The target is a WYL domain-containing protein from Bacteroidota: MSTTYTPVDQDIMEYLEAEKNSLSTRVFYFGTGTELKEIKGKVTDLERKNSYEYYLKFDSGNEVRIDRIISYNLKPGPAYDEYDAYGLQCLTCQAGYDF

The starting binder is a nanobody, numbered sequentially along its chain: QVQLQESGGGLVQPGGSLRLSCAASGRSFIIGRMSWFRQAPGKEREFVATADFLRDTTFYADSVQGRFTVSRDNAKNTVYLQMNSLKPEDTAVYYCAIGPLEVGRSPGPYWGQGTQVTVSS

This is the structural model for those sequences.
Amino acid sequence: MSTTYTPVDQDIMEYLEAEKNSLSTRVFYFGTGTELKEIKGKVTDLERKNSYEYYLKFDSGNEVRIDRIISYNLKPGPAYDEYDAYGLQCLTCQAGYDF
Amino acid sequence: QVQLQESGGGLVQPGGSLRLSCAASGRSFIIGRMSWFRQAPGKEREFVATADFLRDTTFYADSVQGRFTVSRDNAKNTVYLQMNSLKPEDTAVYYCAIGPLEVGRSPGPYWGQGTQVTVSS
Repeated sequence: MSTTYTPVDQDIMEYLEAEKNSLSTRVFYFGTGTELKEIKGKVTDLERKNSYEYYLKFDSGNEVRIDRIISYNLKPGPAYDEYDAYGLQCLTCQAGYDF
Repeated sequence: QVQLQESGGGLVQPGGSLRLSCAASGRSFIIGRMSWFRQAPGKEREFVATADFLRDTTFYADSVQGRFTVSRDNAKNTVYLQMNSLKPEDTAVYYCAIGPLEVGRSPGPYWGQGTQVTVSS
């Protein structure tokens, strides 16, 4: 598991920024390492930090680095495939299929 | 932590139908892949179906393709396996599995307890 920021497609960044129009957004994301974390709240901003990292900001003051977002309001985020790969690895082992 | 509970199994005649349910508790949303497996006495556990509900993709074992359908009720946090045109070879304990719900040092899948399906005259 890498903590290095991975650039996120512009289309996905637009979808994430549009969450500012939602009353509330539930986000699942990778915390430190591969810890599964959850936050629900009002998205207030998509903020660029450092030279190239973007964060989704909440009215609570909490923030989530967008490349680590697994899902937002049940839509796949930039890290969803990484998350799903852990499940597929174990499923492949148990099933004998290569998905 | 999440617990999975299968239900809906029973005895049914060949050609009949059953709908299995897999309910998750301990977490209000299912965001991962959900899968169904089955195990007949004396046989290895066999893959039945998998679904990624966020990307709306499904995959079925050849032996059940066209007869079984996976679906989800988001409001109830429940996944279903609709089994039609049942055959004696479908007789097994059916398990649902989800993973990963908590990614740490030992990622899933996490298994349910199983529900018995018996297809017999």

The site centers on a helical stretch of the target, from Tyr80 to Ala95, with neighboring strands and loops. The binder's Arg33 and Arg55 form salt bridges with target Asp84 and Asp81, while its CDR3 lies against target Tyr83 and Tyr86. All structures and binding changes here come from computation, not experiment. Each variant is compared with the parent sequence, the best design so far.

## Variant 1: L54H

Is L54H predicted to help, hurt or be neutral? It is neutral. In CDR2, Leu54 rests on target Leu74, Pro76 and Tyr80. Histidine keeps these contacts, reaches Lys75 and hydrogen-bonds to Ser71. The new bond may only repay the cost of burying a polar ring.

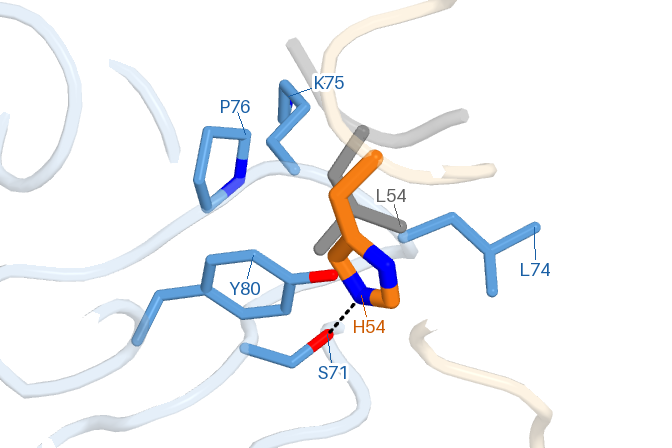
L54H near target Ser71, Leu74 and Tyr80, with the old side chain gray, the new one orange and target residues blue. These views use one predicted model apiece and draw its polar contacts as dashes; the text goes by what most predictions agree on, which may be fewer bonds.

## Variant 2: V103Q

Is V103Q a predicted upgrade? No, it is a sideways move. Val103 in CDR3 touches target Phe30, Thr34, Tyr83 and Tyr86, whereas glutamine lies against Glu38 instead. Valine's hydrophobic contacts appear replaceable.

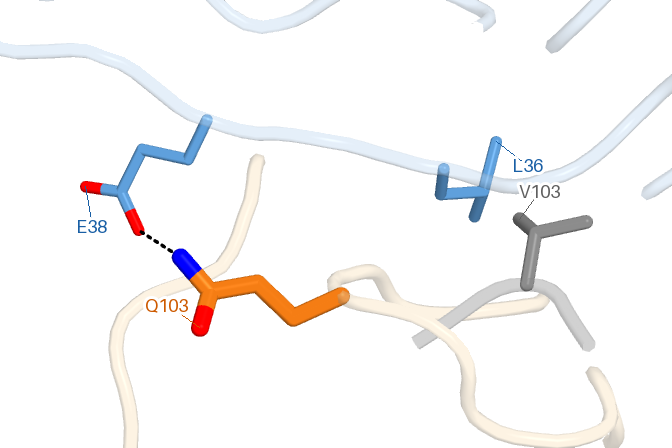
V103Q near target Leu36 and Glu38, with the old binder overlaid on the new pose.

## Variant 3: S35T and T50D

Can the S35T, T50D variant out-bind the parent sequence? No, it is predicted to fall short. CDR1 position 35 only grazes target Leu91 with either residue. In CDR2, Thr50 rests on target Phe99, but aspartate finds no stable partner. A charge suits an aromatic neighbor poorly, though neither mutation is tested alone.

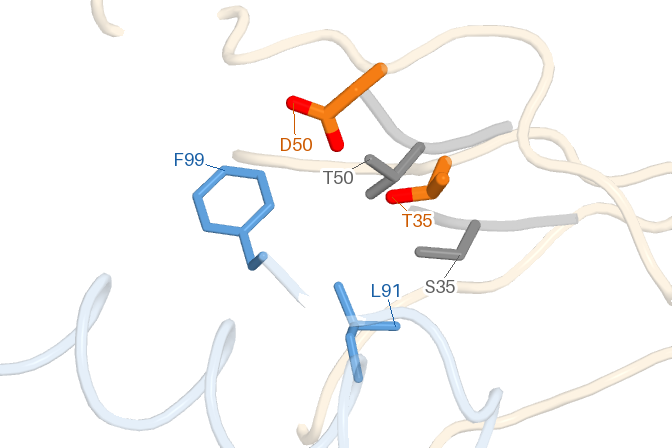
S35T and T50D with target Leu91 and Phe99.

## Variant 4: S28R and R55Q

What do S28R and R55Q do to predicted affinity? They lower it sharply, and the variant cannot be placed reliably on the target. Ser28 in CDR1 only brushes target Arg26, where arginine could bring repulsion. Arg55 in CDR2 lies on target Pro76 and Tyr80 and pairs with Asp81, a salt bridge that glutamine cannot form. Either mutation could be responsible.

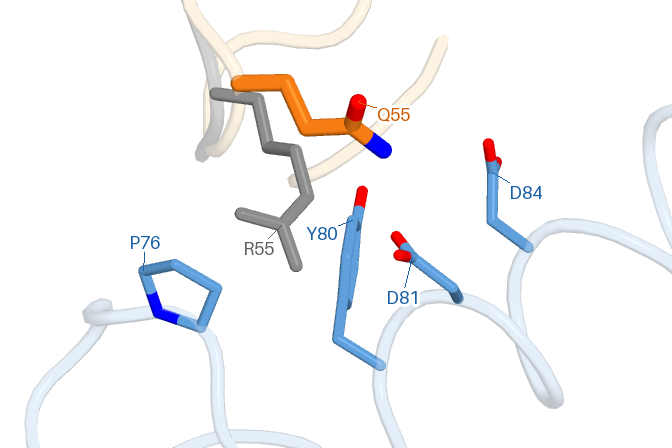
R55Q near target Pro76, Tyr80 and Asp81, with the variant overlaid on the earlier pose.

## Variant 5: R33K and L101D

Do R33K and L101D help or hurt in the model? They hurt badly, again leaving no trustworthy pose. Arg33 in CDR1 pairs with target Asp84 and touches Leu88; lysine keeps the charge but lacks arginine's broad, flat tip. L101D puts a charge in CDR3 where leucine skims target Leu36 and Tyr83. The two effects cannot be separated.

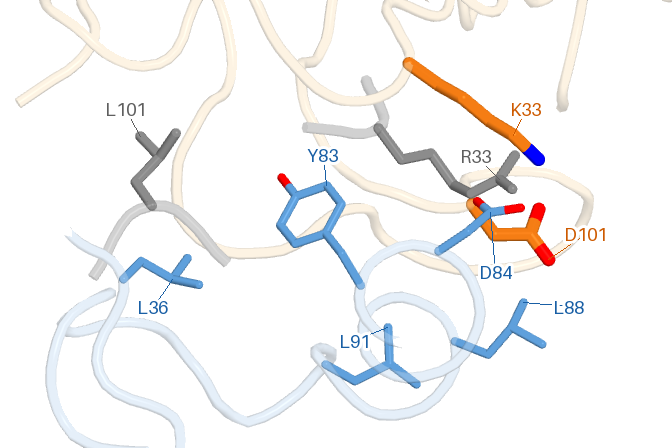
R33K and L101D with target Leu36, Tyr83, Asp84 and Leu88.

## Variant 6: L54I and F59Y

Do L54I and F59Y make a predicted upgrade? No, the variant stays level. Isoleucine keeps leucine's contacts and adds target Lys75, while CDR2 position 59 trades target Phe99 for Tyr97. Both mutations largely preserve the side chain's character, which may explain the tie.

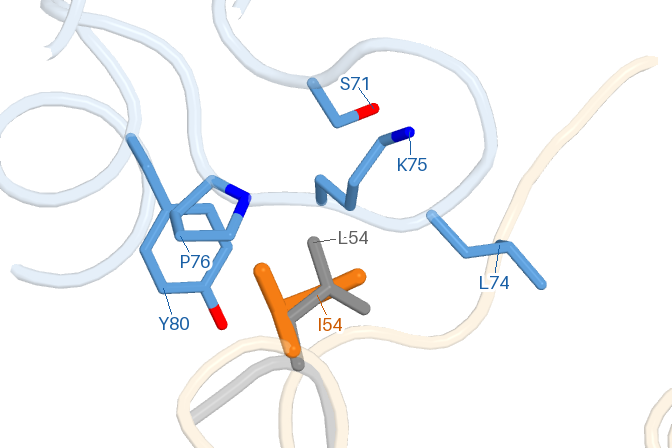
L54I with target Leu74, Lys75, Pro76 and Tyr80.

## Variant 7: L54I and P109V

Can the L54I, P109V variant out-bind the parent sequence? Yes, by prediction it can. Ile54 again adds target Lys75. In CDR3, Pro109 touches target Cys90, whereas valine settles against Gly87 and Leu91. The pose shifts, bringing binder Ile30 onto target Leu74 and binder Leu101 onto target Phe28, and the Gly99 backbone hydrogen-bonds to target Tyr83.

The previous tie hints that valine matters more, but neither mutation is isolated. Both are carried forward in the new parent sequence.

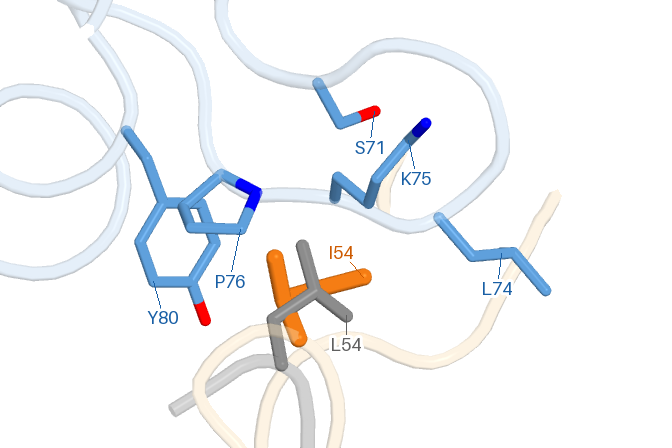
L54I with target Ser71, Leu74, Lys75, Pro76 and Tyr80.

## Variant 8: V109G

What does V109G do to computed affinity? It lowers it. Glycine has no side chain to cover target Gly87 and Leu91. The pose moves, and the backbone hydrogen bonds from binder Gly99 and Pro100 to target Tyr83 disappear. Valine probably helps seat CDR3 on the helix.

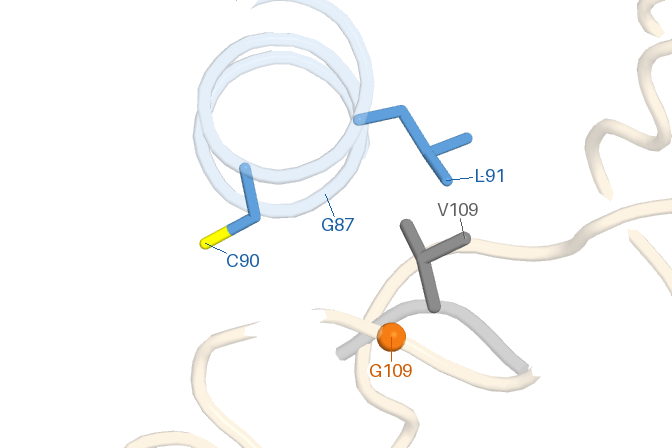
V109G with target Gly87, Cys90 and Leu91.

## Variant 9: R55L

Is R55L expected to help, hurt or be neutral? It hurts greatly. Leucine retains target Pro76 and Tyr80 and adds Leu74 and Lys75, but loses the Asp81 salt bridge. The binder shifts, and its Asp52 leaves target Tyr80. Extra packing apparently cannot replace the charge pair.

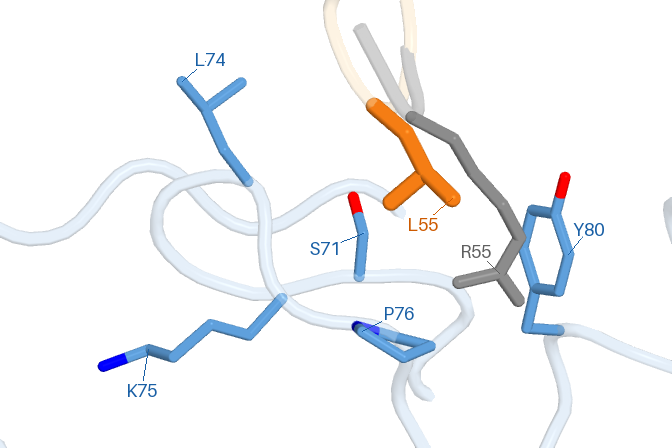
R55L near target Leu74, Pro76 and Tyr80, with the old binder overlaid on the new pose.

## Variant 10: E102L

Is E102L a predicted upgrade? No, it is a downgrade. Glu102 in CDR3 scarcely meets target Leu36, while leucine lies against both Leu36 and Phe28. However, binder Leu101 loses Phe28 and Gly99 loses its bond to target Tyr83. The new leucine may simply displace a better-placed neighbor.

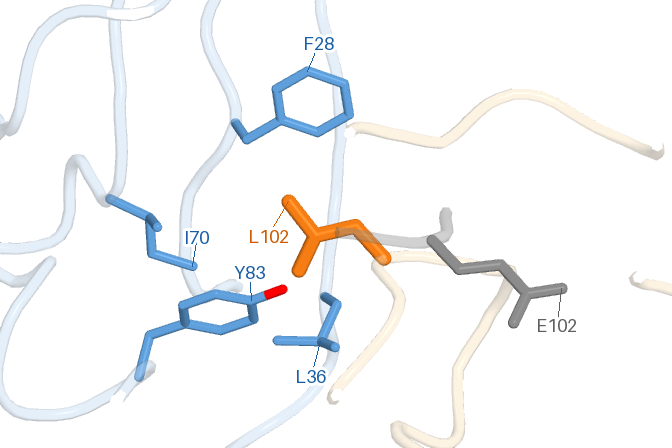
E102L with target Phe28, Leu36, Ile70 and Tyr83.

## Variant 11: G104R and P107Q

Can the G104R, P107Q variant beat the parent sequence? No, it falls short in the model. In CDR3, Gly104 makes a backbone-to-backbone hydrogen bond with target Leu36, and Pro107 nestles among target Phe30, Thr34, Leu36, Tyr83 and Tyr86. Arginine holds no lasting contact, and glutamine only grazes target Cys90. Glycine and proline both have unusual backbone preferences, so either mutation could distort the loop.

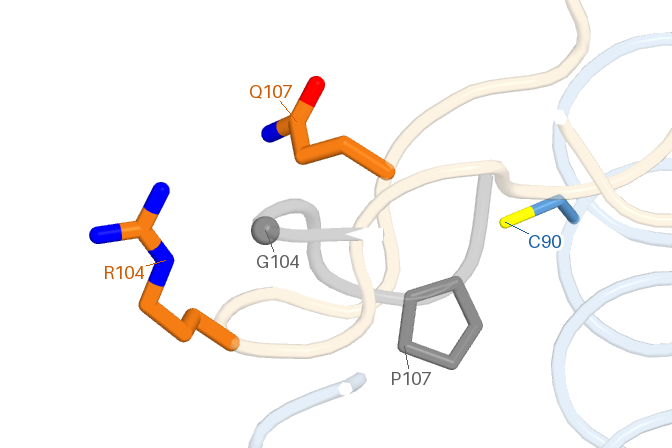
G104R and P107Q near target Cys90, with the old binder overlaid on the new pose.

## Variant 12: V109L

What does V109L do to predicted affinity? It holds steady. Leucine moves from target Gly87 and Leu91 to Cys90 and Gln94. In the shifted pose, binder Arg45 gains a hydrogen bond to Gln94, while Gly99 loses its bond to target Tyr83. Gains and losses seem to balance, so Val109 stays.

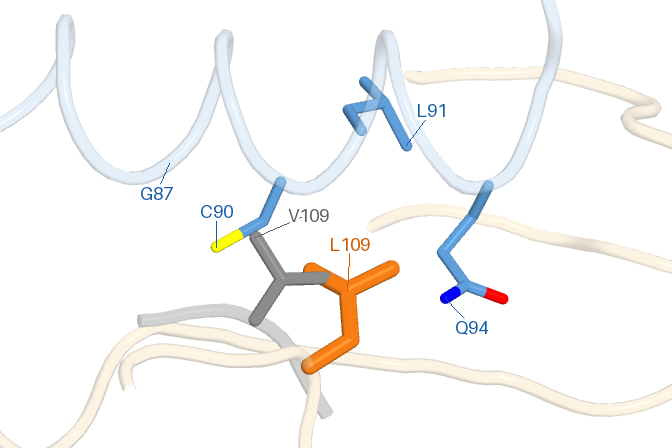
V109L with target Gly87, Cys90, Leu91 and Gln94.

## Variant 13: R55M and P107L

Are R55M and P107L predicted to help or hurt? They hurt severely. Methionine covers target Leu74 through Pro76 and Tyr80 but cannot pair with Asp81. Leu107 keeps only Thr34 and Tyr86 of proline's target partners, and the pose shifts. The resemblance to R55L implicates the missing salt bridge, though P107L may contribute.

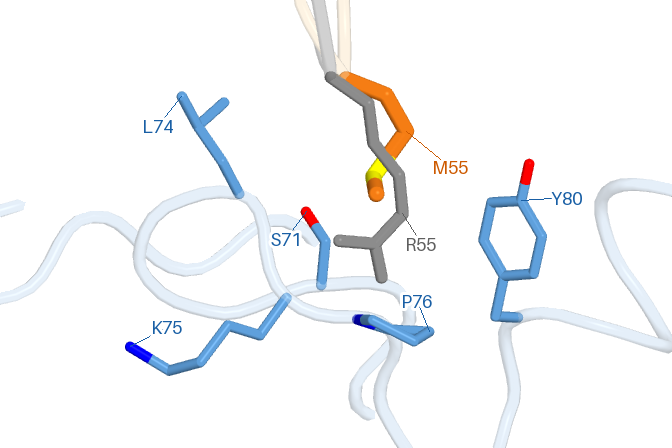
R55M near target Leu74, Pro76 and Tyr80, with the old binder overlaid on the new pose.

## Variant 14: P107G and V109A

Do P107G and V109A make a computed upgrade? No, they are a downgrade. Glycine gives up proline's packing, and alanine keeps target Leu91 but not Gly87. The binder moves, and its Leu101 loses target Phe28 and Tyr83. Together the smaller residues probably leave CDR3 poorly supported.

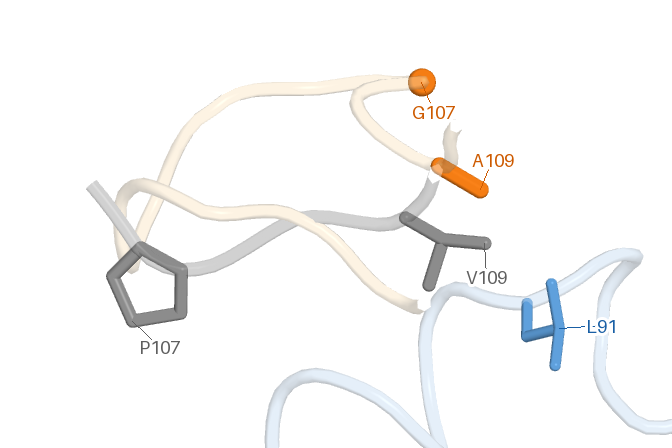
P107G and V109A near target Leu91, with the old binder overlaid on the new pose.

## Variant 15: G32T

Can the G32T variant out-bind the parent sequence? Yes, it is predicted to. Gly32 in CDR1 hardly reaches target Tyr80, but threonine sits against both Tyr80 and Tyr83, with other contacts unchanged. A small branched side chain seems to fill unused space beside the rings. G32T joins the parent sequence.

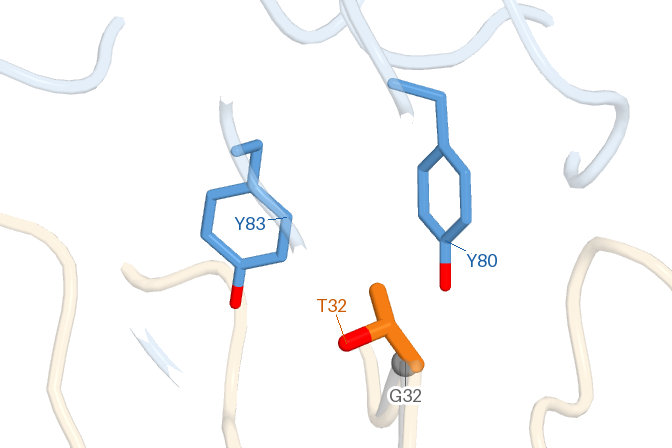
G32T with target Tyr80 and Tyr83.

## Variant 16: D52N

What does D52N do to modelled affinity? It lowers it steeply. Asp52 in CDR2 hydrogen-bonds to target Tyr80 but sits near the like-charged Asp84. Asparagine removes that repulsion and bonds to both, which looks favorable, so these contacts do not explain the result. One clue is that binder Thr32 loses both target tyrosines as Ile31 moves in, suggesting that aspartate helps position CDR1.

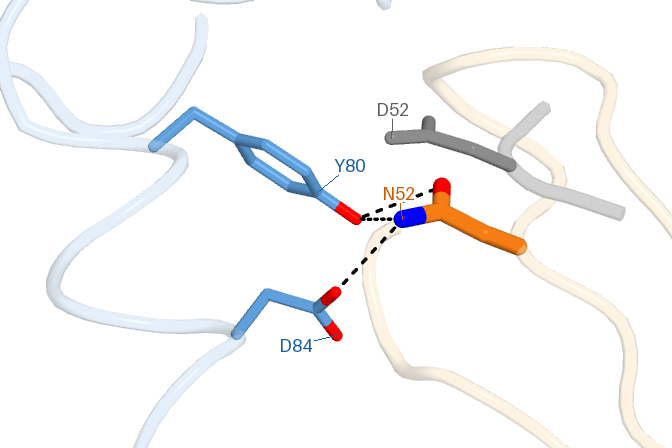
D52N with target Tyr80 and Asp84.

## The resulting design

The best design is variant 15, carrying G32T, L54I and P109V: QVQLQESGGGLVQPGGSLRLSCAASGRSFIITRMSWFRQAPGKEREFVATADFIRDTTFYADSVQGRFTVSRDNAKNTVYLQMNSLKPEDTAVYYCAIGPLEVGRSPGVYWGQGTQVTVSS

It is predicted to bind far better than the starting nanobody, with moderate confidence in the modelled interface.

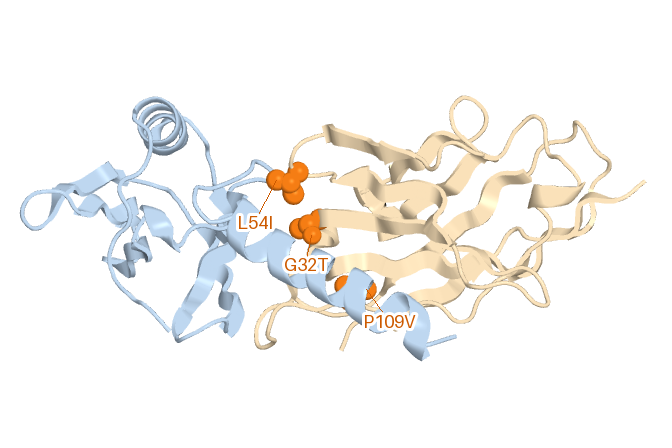
The final complex, with the target pale blue, the binder pale orange and side chains that differ from the start as orange spheres.

The predictions favor a binder that pairs with the target's acidic residues and fits closely around Tyr80 and Tyr83. Arg55, facing target Asp81, has the clearest support, since every variant replacing it fares far worse. Binder Asp52 is favored despite its acidic neighbor, and Arg33 is worth keeping opposite target Asp84, although it is never changed alone.

For packing, the predictions favor threonine at binder position 32 and valine or leucine at 109. Binder Thr50, Leu101, Gly104 and Pro107 are best retained, on the weaker evidence of paired mutations. Positions 54 and 103 appear more tolerant, at least in the starting design. The changes to avoid are neutralizing 52 or 55, stripping the side chain from 109, and adding hydrophobic contacts, as with leucine at 102, at the expense of those already in place.